The target is the bacterial transcription elongation factor GreA.

Target sequence: MDYVYLTKKGFDSLKKELNDLKFNIRPGISAKVAAAREHGDLKENAEYHAAREELSLTETKIQQLQDRLARARVIDEKEISKDVVSILNTVLVQDMKNNKEYKYILVSAEEADIRQDKISIASPVGRGLLGKKVGDLTEIEVPAGKLKYKILSIE

Starting minibinder: RRSRESYYQFDALLLAYQRIRNLREEIRELRRSSRRDRRRLRRYERELRRLEREFEEGLREFRRQ

Backbone model:
């Protein structure tokens, strides 16, 4: 079984999103389907077909969140090592091509936020940094080519 | 369902964002230096606006999926 590793915050965020979908969003969409159905000919009812599609997308999202939560393992923040890059670390890297330095915060996929430099441990860059030590070089395959980073610090 | 393309798309957006931040810093440095090379400054500003537009479009598309 493949586990999904999450922070406590990430786990709680997924739970809240799932509950909102199940208890607020899905019932609202179901009401739209019911209201549209009262307009007669369902085959030509654009309102009905739009609402049905929205419901289908919502059900898929619910199923995906339930599966993630069922496979989740919550990581204890107190046990986060600074010896090797792991989830919740802030990692300073140097791009070996231009010598610029970047800070990345490694997080669960649900907590990823490009504008805050929070990167998913599931992405190629995130996976390339995981397990590395200070001083290590890593090459990461991305659409634009290869990145070459040196790990400068782990916090 | 998330695919290999989705993982690559995320990293492409991450790298685009880093390019934007680097260019913003270069523009700030050019503005602080004396009245050197206004043509280069304008060129960098146009490139930044283009990159920002492309990044926002890409981010909206990524979030839709």
């Amino acid at each position: 079984m493949d586990y999904v590793y999450l922070t406590k915050k990430g786990f709680d965020s997924l739970k809240k999103e799932l509950n909102d979908l199940k208890f607020n969003i899905r019932p609202g969409i179901s009401a739209k389907v019911a209201a549209a159905r009262e307009h007669g000919d369902l085959k030509e009812n654009a309102e009905y077909h739009a609402a049905r599609e929205e419901l289908s997308l919502t059900e898929t999202k619910i199923q995906q969140l339930q599966d993630r939560l069922a496979r989740a393992r919550v990581i204890d923040e107190k046990e986060i090592s600074k010896d090797v890059v792991s989830i919740l670390n802030t990692v300073l890297v140097q791009d070996m091509k231009n010598n610029k330095e970047y800070k990345y915060i490694l997080v669960s996929a649900e907590e990823a936020d490009i504008r805050q430099d929070k990167i998913s441990i599931a992405s190629p860059v995130g996976r390339g940094l995981l397990g590395k030590k200070v001083g290590d070089l890593t090459e990461i395959e991305v659409p634009a080519g290869k990145l070459k980073y040196k790990i400068l610090s782990i916090e | 369902r998330r695919s290999r393309e989705s993982y690559y798309q995320f990293d492409a957006l991450l790298l685009a964002y880093q390019r934007i931040r680097n260019l913003r810093e270069e523009i700030r440095e050019l503005r602080r230096s004396s009245r050197r090379d206004r043509r280069r400054l304008r060129r960098y500003e146009r490139e930044l606006r283009r990159l920002e537009r492309e990044f926002e479009e890409g981010l909206r598309e990524f979030r839709r999926q």

Every structure and every effect on binding described here was predicted by computation, not measured.

The first mutant made two changes in the binder's first helix, Phe10Met + Leu15Asp. Phe10 had rested against Ala112, Ile114 and Ile119 of GreA, and Leu15 against its Val142 and Leu147. Computed binding fell sharply, and the starting design remained the parent. No reliable bound arrangement emerged, plausibly because aspartate brought a charge to a nonpolar patch.

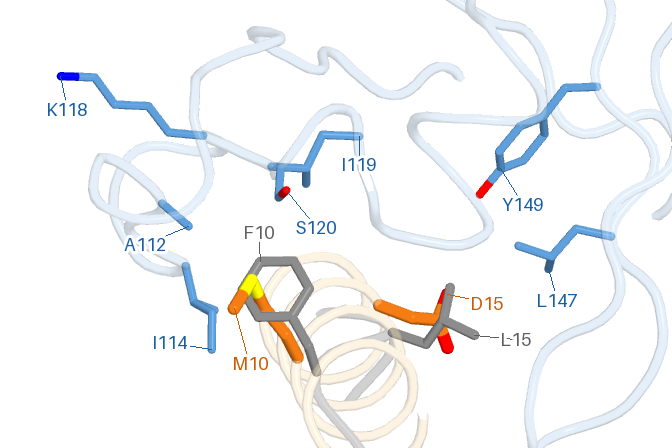
Phe10Met + Leu15Asp, with old side chains in gray, new ones in orange, and target residues, including Ile114, Ile119 and Leu147, in blue. Each close-up shows one of several predicted models, with close polar atoms joined by dashes; some don't hold up in repeat predictions, and the text doesn't count them.

Tyr7Met + Phe10Met paired the same methionine with a change at Tyr7, which had lain on target Ala122 and Ser123. The modelled interaction was about as strong as before, and neither change was kept. Met7 held the same partners, while Met10 retained GreA's Ala112 and Ile114 but lost Ile119. This tolerance pointed to Leu15Asp as the likelier cause of the previous loss.

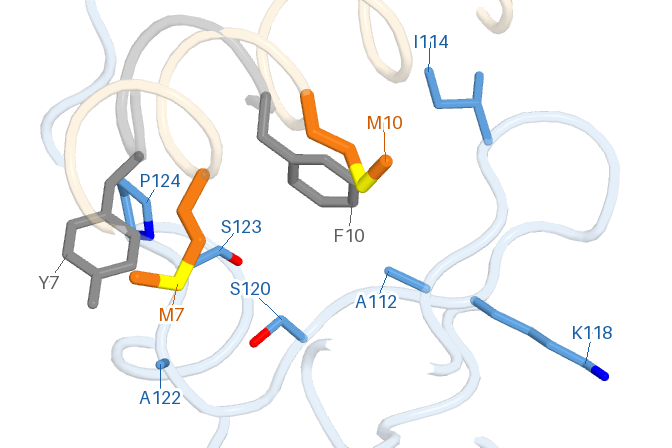
Tyr7Met + Phe10Met beside target Ala112, Ile114, Ala122 and Ser123.

In Arg1Gln + Gln18Leu, the binder's terminal arginine had lacked a steady partner, whereas Gln18 had touched target Tyr102. The calculation showed no real preference, so the parent stayed. Leu18 reached both Tyr102 and Tyr104 of GreA, but the added nonpolar contact brought no evident benefit.

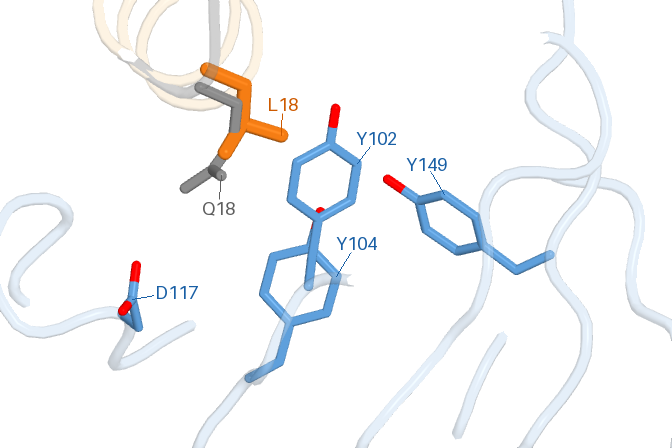
Gln18Leu with target Tyr102, Tyr104 and Tyr149.

Leu14Tyr + Asn22Phe replaced a leucine nestled among target Tyr104, Ile119 and Val125, and an asparagine that touched target Lys100 and hydrogen-bonded to Tyr102. The pair was strongly disfavored by the calculation and dropped. The binder could not be placed with confidence. Tyrosine may have been too large for the leucine's niche, and phenylalanine could not supply the hydrogen bond, but the two effects were not separated.

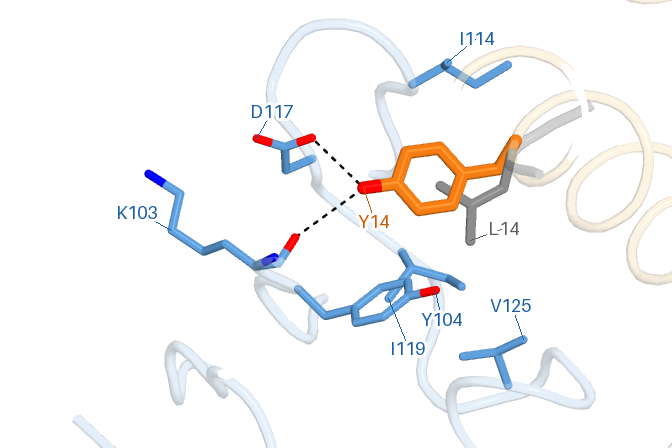
Leu14Tyr among target Tyr104, Ile114, Ile119 and Val125.

Next came Phe10Pro + Asp11Tyr + Leu13Phe + Arg21Glu. Phe10 and Leu13 had shared GreA's Ile114, Asp11 had hydrogen-bonded to its Ser123 and the backbone of Val125, and Arg21 had formed a salt bridge with its Asp117. The set was expected to hurt binding badly and was discarded. No dependable complex was predicted. Likely causes included proline, which interrupts a helix's backbone hydrogen bonds, and a glutamate facing a like charge.

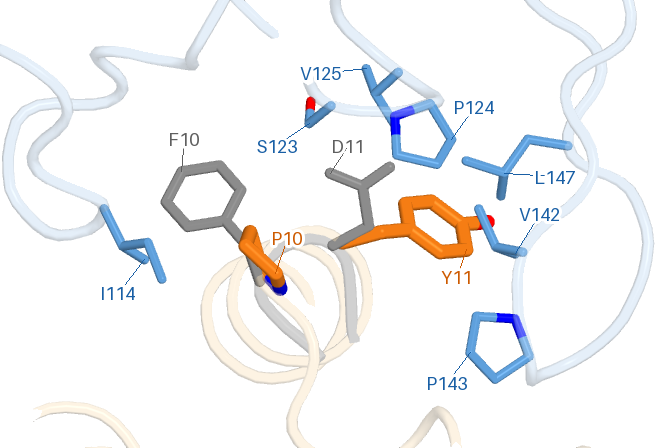
Phe10Pro + Asp11Tyr laid onto the parent's pose, near target Ile114, Ser123, Pro124 and Val125.

Tyr7Glu + Phe10Pro removed the rings that had covered target Ala122 and Ser123 and the patch around Ile114. Computed binding went down, and the parent was retained. The binder's position was again uncertain. Since methionine had been tolerated at position 10, distortion of the helix by proline seemed a better explanation than loss of that ring.

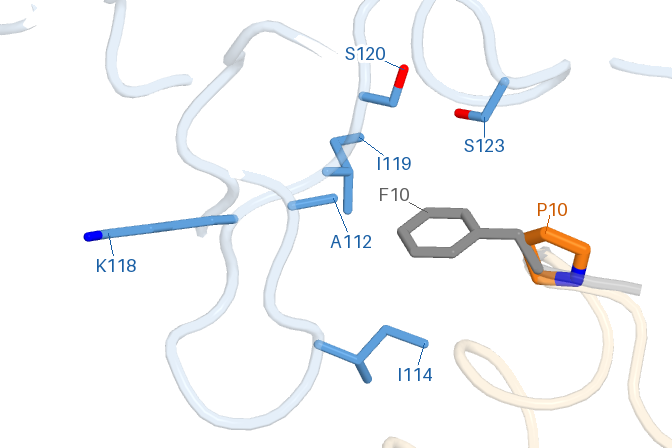
Phe10Pro facing target Ala112, Ile114 and Ile119.

Tyr8Asp + Asp11Ala changed a tyrosine lying across target Pro124, Val142 and Pro143, along with the aspartate bonded to Ser123 and Val125. Predicted binding hardly moved, and the mutant was set aside. Asp8 kept only GreA's Pro143, Ala11 touched its Val142, and binder Gln18 gained a hydrogen bond to its Tyr149. The hydrogen bonds of Asp11 thus appeared dispensable in this setting.

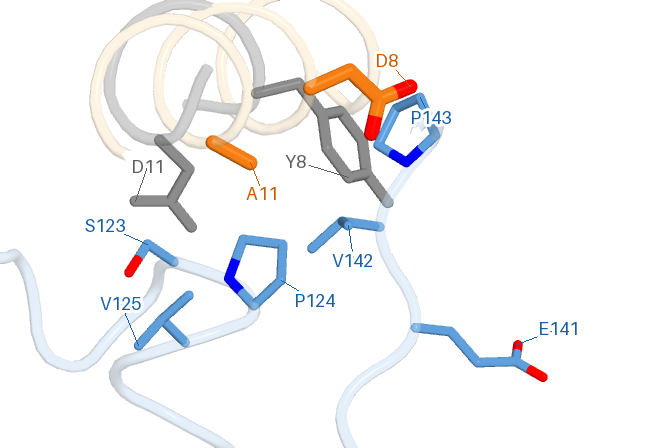
Tyr8Asp + Asp11Ala near target Ser123, Pro124, Val142 and Pro143.

Tyr7Glu + Gln18Asn altered residues three helical turns apart, one on target Ala122 and Ser123 and the other on target Tyr102. The modelled interaction got stronger, and this mutant became the parent. Both positions kept their partners and added a hydrogen bond, Glu7 to GreA's Ser120 and Asn18 to its Tyr104. Pairing with these hydroxyl-bearing residues probably helped, although neither change could be credited alone.

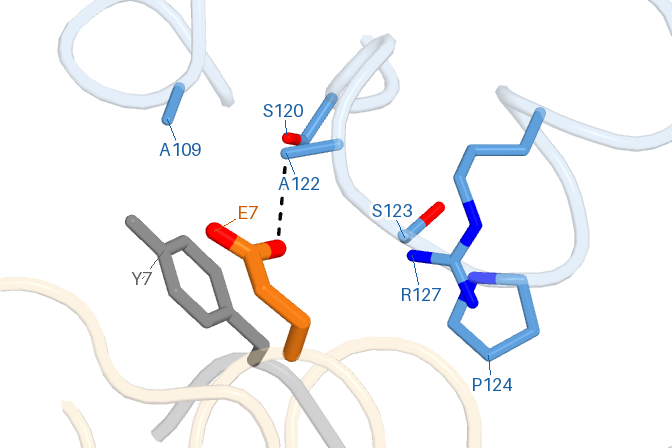
Tyr7Glu beside target Ser120, Ala122 and Ser123.

On that parent, Tyr8Arg + Ala16Ile replaced a tyrosine then touching target Pro124 and Pro143, and an alanine with no steady contact. The calculation favored the pair, and both were carried forward. Arg8 touched only Pro124, and Ile16 found no lasting partner, so the contacts did not explain the gain.

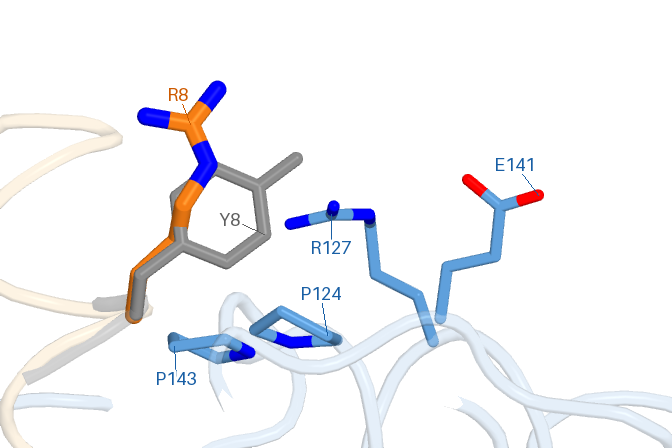
Tyr8Arg with target Pro124, Arg127, Glu141 and Pro143.

Glu7Lys + Phe10Pro + Leu13Arg + Leu59Arg involved both binder helices. Glu7 had bonded to target Ser120, Phe10 had covered the Ile114 patch, and the two leucines had grazed target Ile114 and Arg115, respectively. Computed binding dropped steeply, and nothing was kept. Lys7 had no steady partner, Pro10 and Arg13 only brushed Ile114, and Arg59 lay against the like-charged Arg115. Lost packing and repulsion may both have contributed.

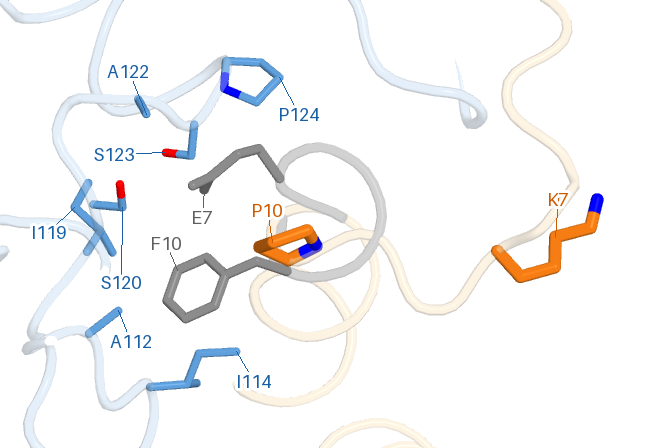
Glu7Lys + Phe10Pro near target Ile114, Ile119, Ser120 and Ser123.

The mutant Glu7Val + Phe10Leu + Leu15Phe + Tyr17Met revisited the partners of target Ser120 and Ile119, together with the leucine on target Val142 and Leu147 and the tyrosine on target Ile114 and Arg115. It was heavily disfavored by the calculation, leaving the parent in place. With no trustworthy complex to inspect, crowding by Phe15 and loss of the Tyr17 ring were only possible explanations.

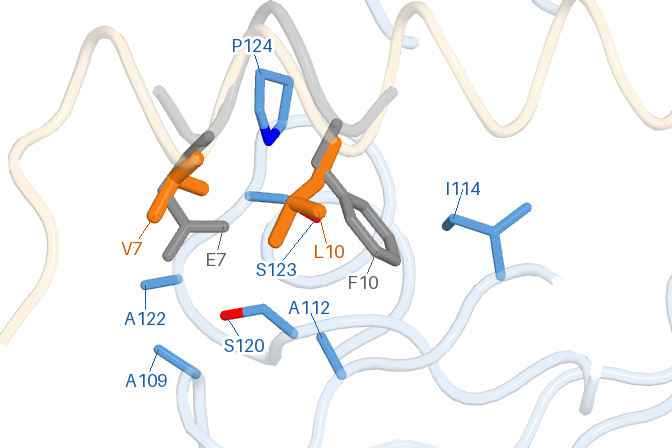
Glu7Val + Phe10Leu beside target Ala112, Ile114, Ser120 and Ala122.

Arg1His + Glu7Asp + Leu14Gln + Asn18Ser followed. In this parent, Arg1 formed a salt bridge with target Asp2, Glu7 and Asn18 bonded to target Ser120 and Tyr104, and Leu14 sat among target Tyr104, Ile114 and Ile119. The modelled interaction became much weaker, and the changes were abandoned. No clear binding mode remained. A polar glutamine in the leucine's hydrophobic niche was a reasonable suspect, though the shorter side chains at 7 and 18 may also have missed their partners.

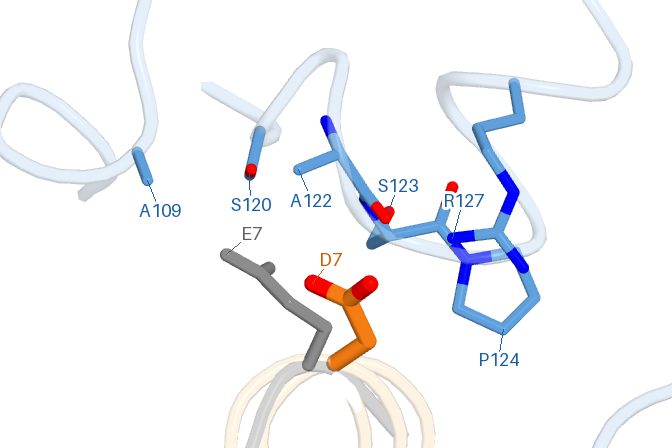
Glu7Asp laid onto the parent's pose, with target Ser120, Ala122 and Ser123.

Arg4Gln + Phe10Leu removed a positive charge close to target Arg127 and the ring on target Ala112, Ile114 and Ile119. Computed binding stayed about level, and the parent was unchanged. Gln4 made no steady contact and Leu10 only skimmed Ala112 and Ile114, while binder Leu13 settled onto Ile114. Relief of repulsion might have offset looser packing, or both changes might have mattered little.

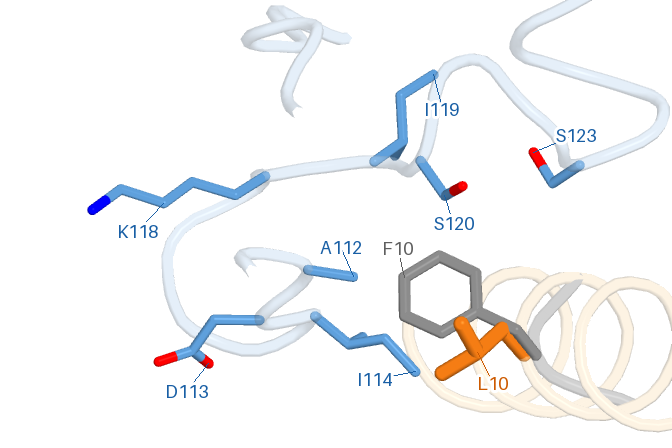
Phe10Leu facing target Ala112, Ile114 and Ile119.

Arg4Pro + Asp11Ala changed the same arginine near target Arg127, plus the aspartate bonded to target Ser123 and Val125. The pair was expected to hurt binding and was not adopted. Pro4 had no stable partner, Ala11 touched only GreA's Pro124, and binder Glu7 lost its bond to Ser120. As Ala11 had been tolerated earlier, proline may have disturbed the start of the helix.

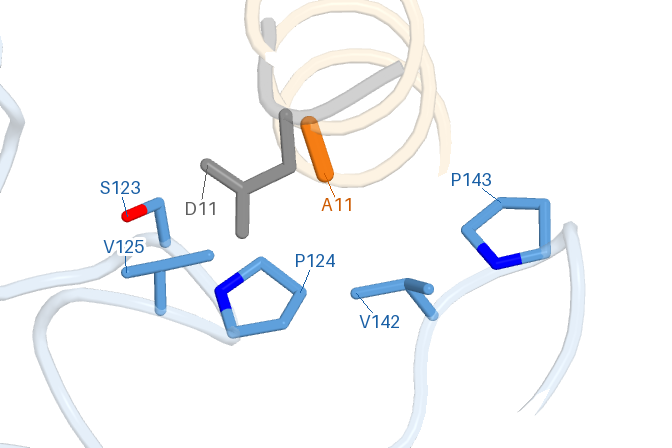
Asp11Ala near target Ser123, Pro124 and Val125.

In Arg8Met + Asn18Val, the arginine had leaned on target Pro124, and the asparagine had touched target Tyr102 while bonding to Tyr104. Computed binding went far down, so the parent stood. The binder shifted, with Met8 on GreA's Pro143 and Val18 on Tyr102 alone. The lost hydrogen bond may have contributed, but glutamine and leucine had managed without it, so valine's branched shape and poorer fit to helices were also suspects.

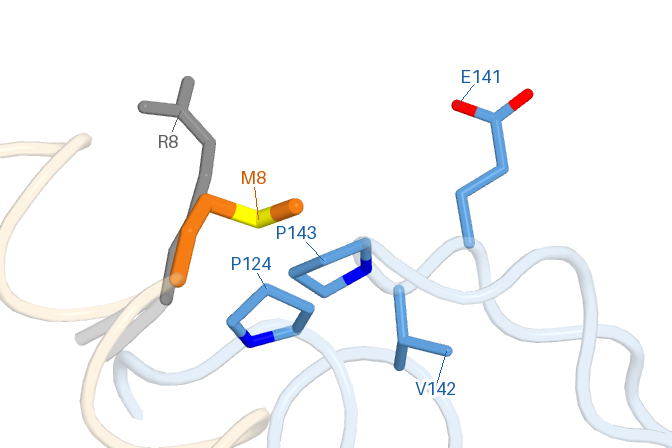
Arg8Met beside target Pro124, Val142 and Pro143.

Gln9Leu + Asp11Ala + Leu15Val + Phe62Tyr again removed the aspartate bonded to target Ser123 and Val125, and shortened the leucine on target Val142 and Leu147. Gln9 and Phe62 had made no steady contact with GreA. Computed binding went up, making this the new parent. Ala11 lay against target Pro124 and Val142, Val15 kept Leu147, and Leu9 and Tyr62 stayed out of the interface. Binder Glu7 gained a hydrogen bond to the backbone of target Ser123, Phe10 reached that serine too, and Ala12 met target Pro143, though a few contacts elsewhere were lost. Smaller side chains may have let the helix sit closer, but the benefit belonged to the whole combination.

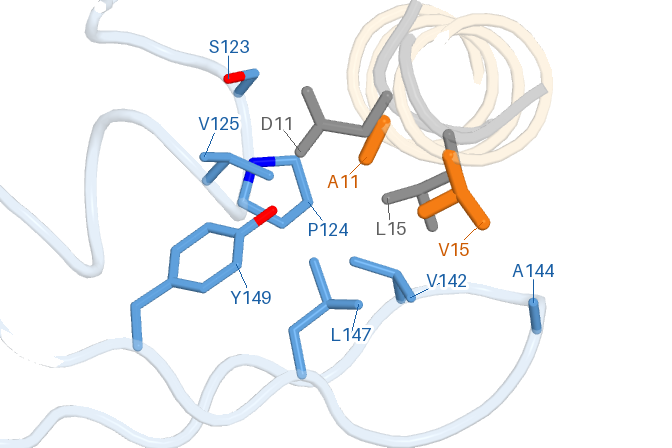
Asp11Ala + Leu15Val with target Pro124, Val125, Val142 and Leu147.

Leu13Phe + Tyr17Glu altered two residues resting on target Ile114, the tyrosine also lying along target Arg115. The modelled interaction weakened greatly, and both changes were discarded. The prediction gave no settled placement. Although glutamate could in principle pair with arginine, it probably could not replace the ring's broad packing surface, and Phe13 may have crowded the site.

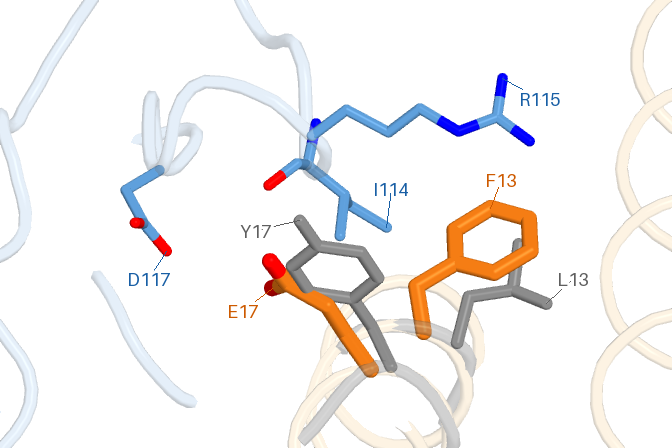
Leu13Phe + Tyr17Glu laid onto the parent's pose, near target Ile114, Arg115 and Asp117.

Glu7Phe + Arg8Trp put aromatic rings in place of the glutamate bonded to target Ser120 and Ser123 and the arginine then on target Pro143. The calculation rated it about equal to the parent, which was kept. Phe7 covered GreA's Ala122, Ser123 and Pro124, and Trp8 spread over its Pro124, Val142 and Pro143. Wider packing apparently made up for the lost hydrogen bonds.

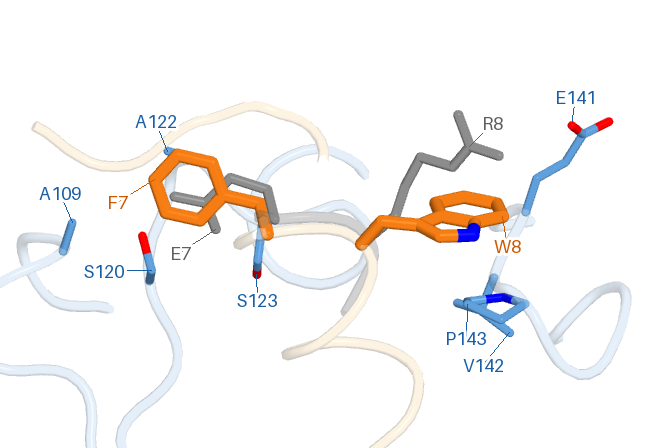
Glu7Phe + Arg8Trp beside target Ser120, Ala122, Ser123, Val142 and Pro143.

The best design therefore carried Tyr7Glu + Tyr8Arg + Gln9Leu + Asp11Ala + Leu15Val + Ala16Ile + Gln18Asn + Phe62Tyr. It was strongly favored over the start by the calculation, and its interface was predicted with confidence.

Final sequence: RRSRESERLFAALLVIYNRIRNLREEIRELRRSSRRDRRRLRRYERELRRLEREFEEGLREYRRQ

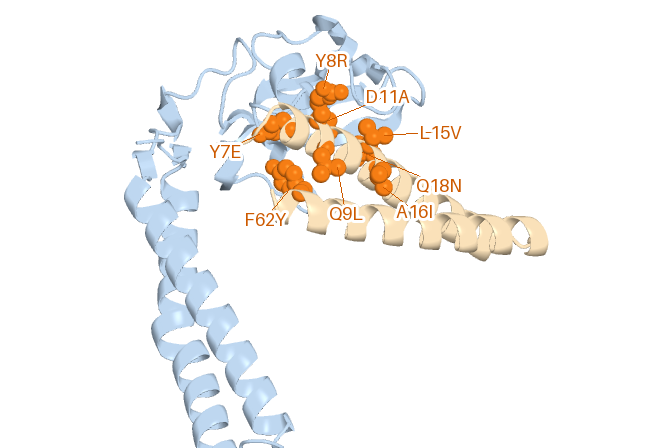
The whole final complex, with GreA in pale blue, the binder in pale orange, and side chains that differ from the start as orange spheres.

Overall, the predictions favored a binder whose first helix presented a nonpolar center to GreA. Phe10 and Leu14 covered the target's surface around Ile114, Ile119 and Val125, while Leu13, Tyr17 and the second helix's Phe55 surrounded Ile114. Position 10 also accepted methionine or leucine. Small nonpolar residues, Ala11 and Val15, were favored in combination opposite target Pro124, Val142 and Leu147.

Around this center, the best model used polar partners: Glu7 for target Ser120 and Ser123, Asn18 for Tyr104, and Asn22 for Tyr102. Binder Arg21, Glu25 and Glu56 formed salt bridges with target Asp117, Lys100 and Arg115, respectively. Positions 7 and 8 were fairly permissive, with an aromatic pair predicted to serve about as well.

The calculation disfavored mutants with proline in the first helix, tyrosine or glutamine at 14, aspartate or phenylalanine at 15, valine or serine at 18, a replacement for Tyr17, or a like charge facing target Arg115 or Asp117. Each of these came with other changes, so they are features to avoid by inference, without proof that any one was responsible.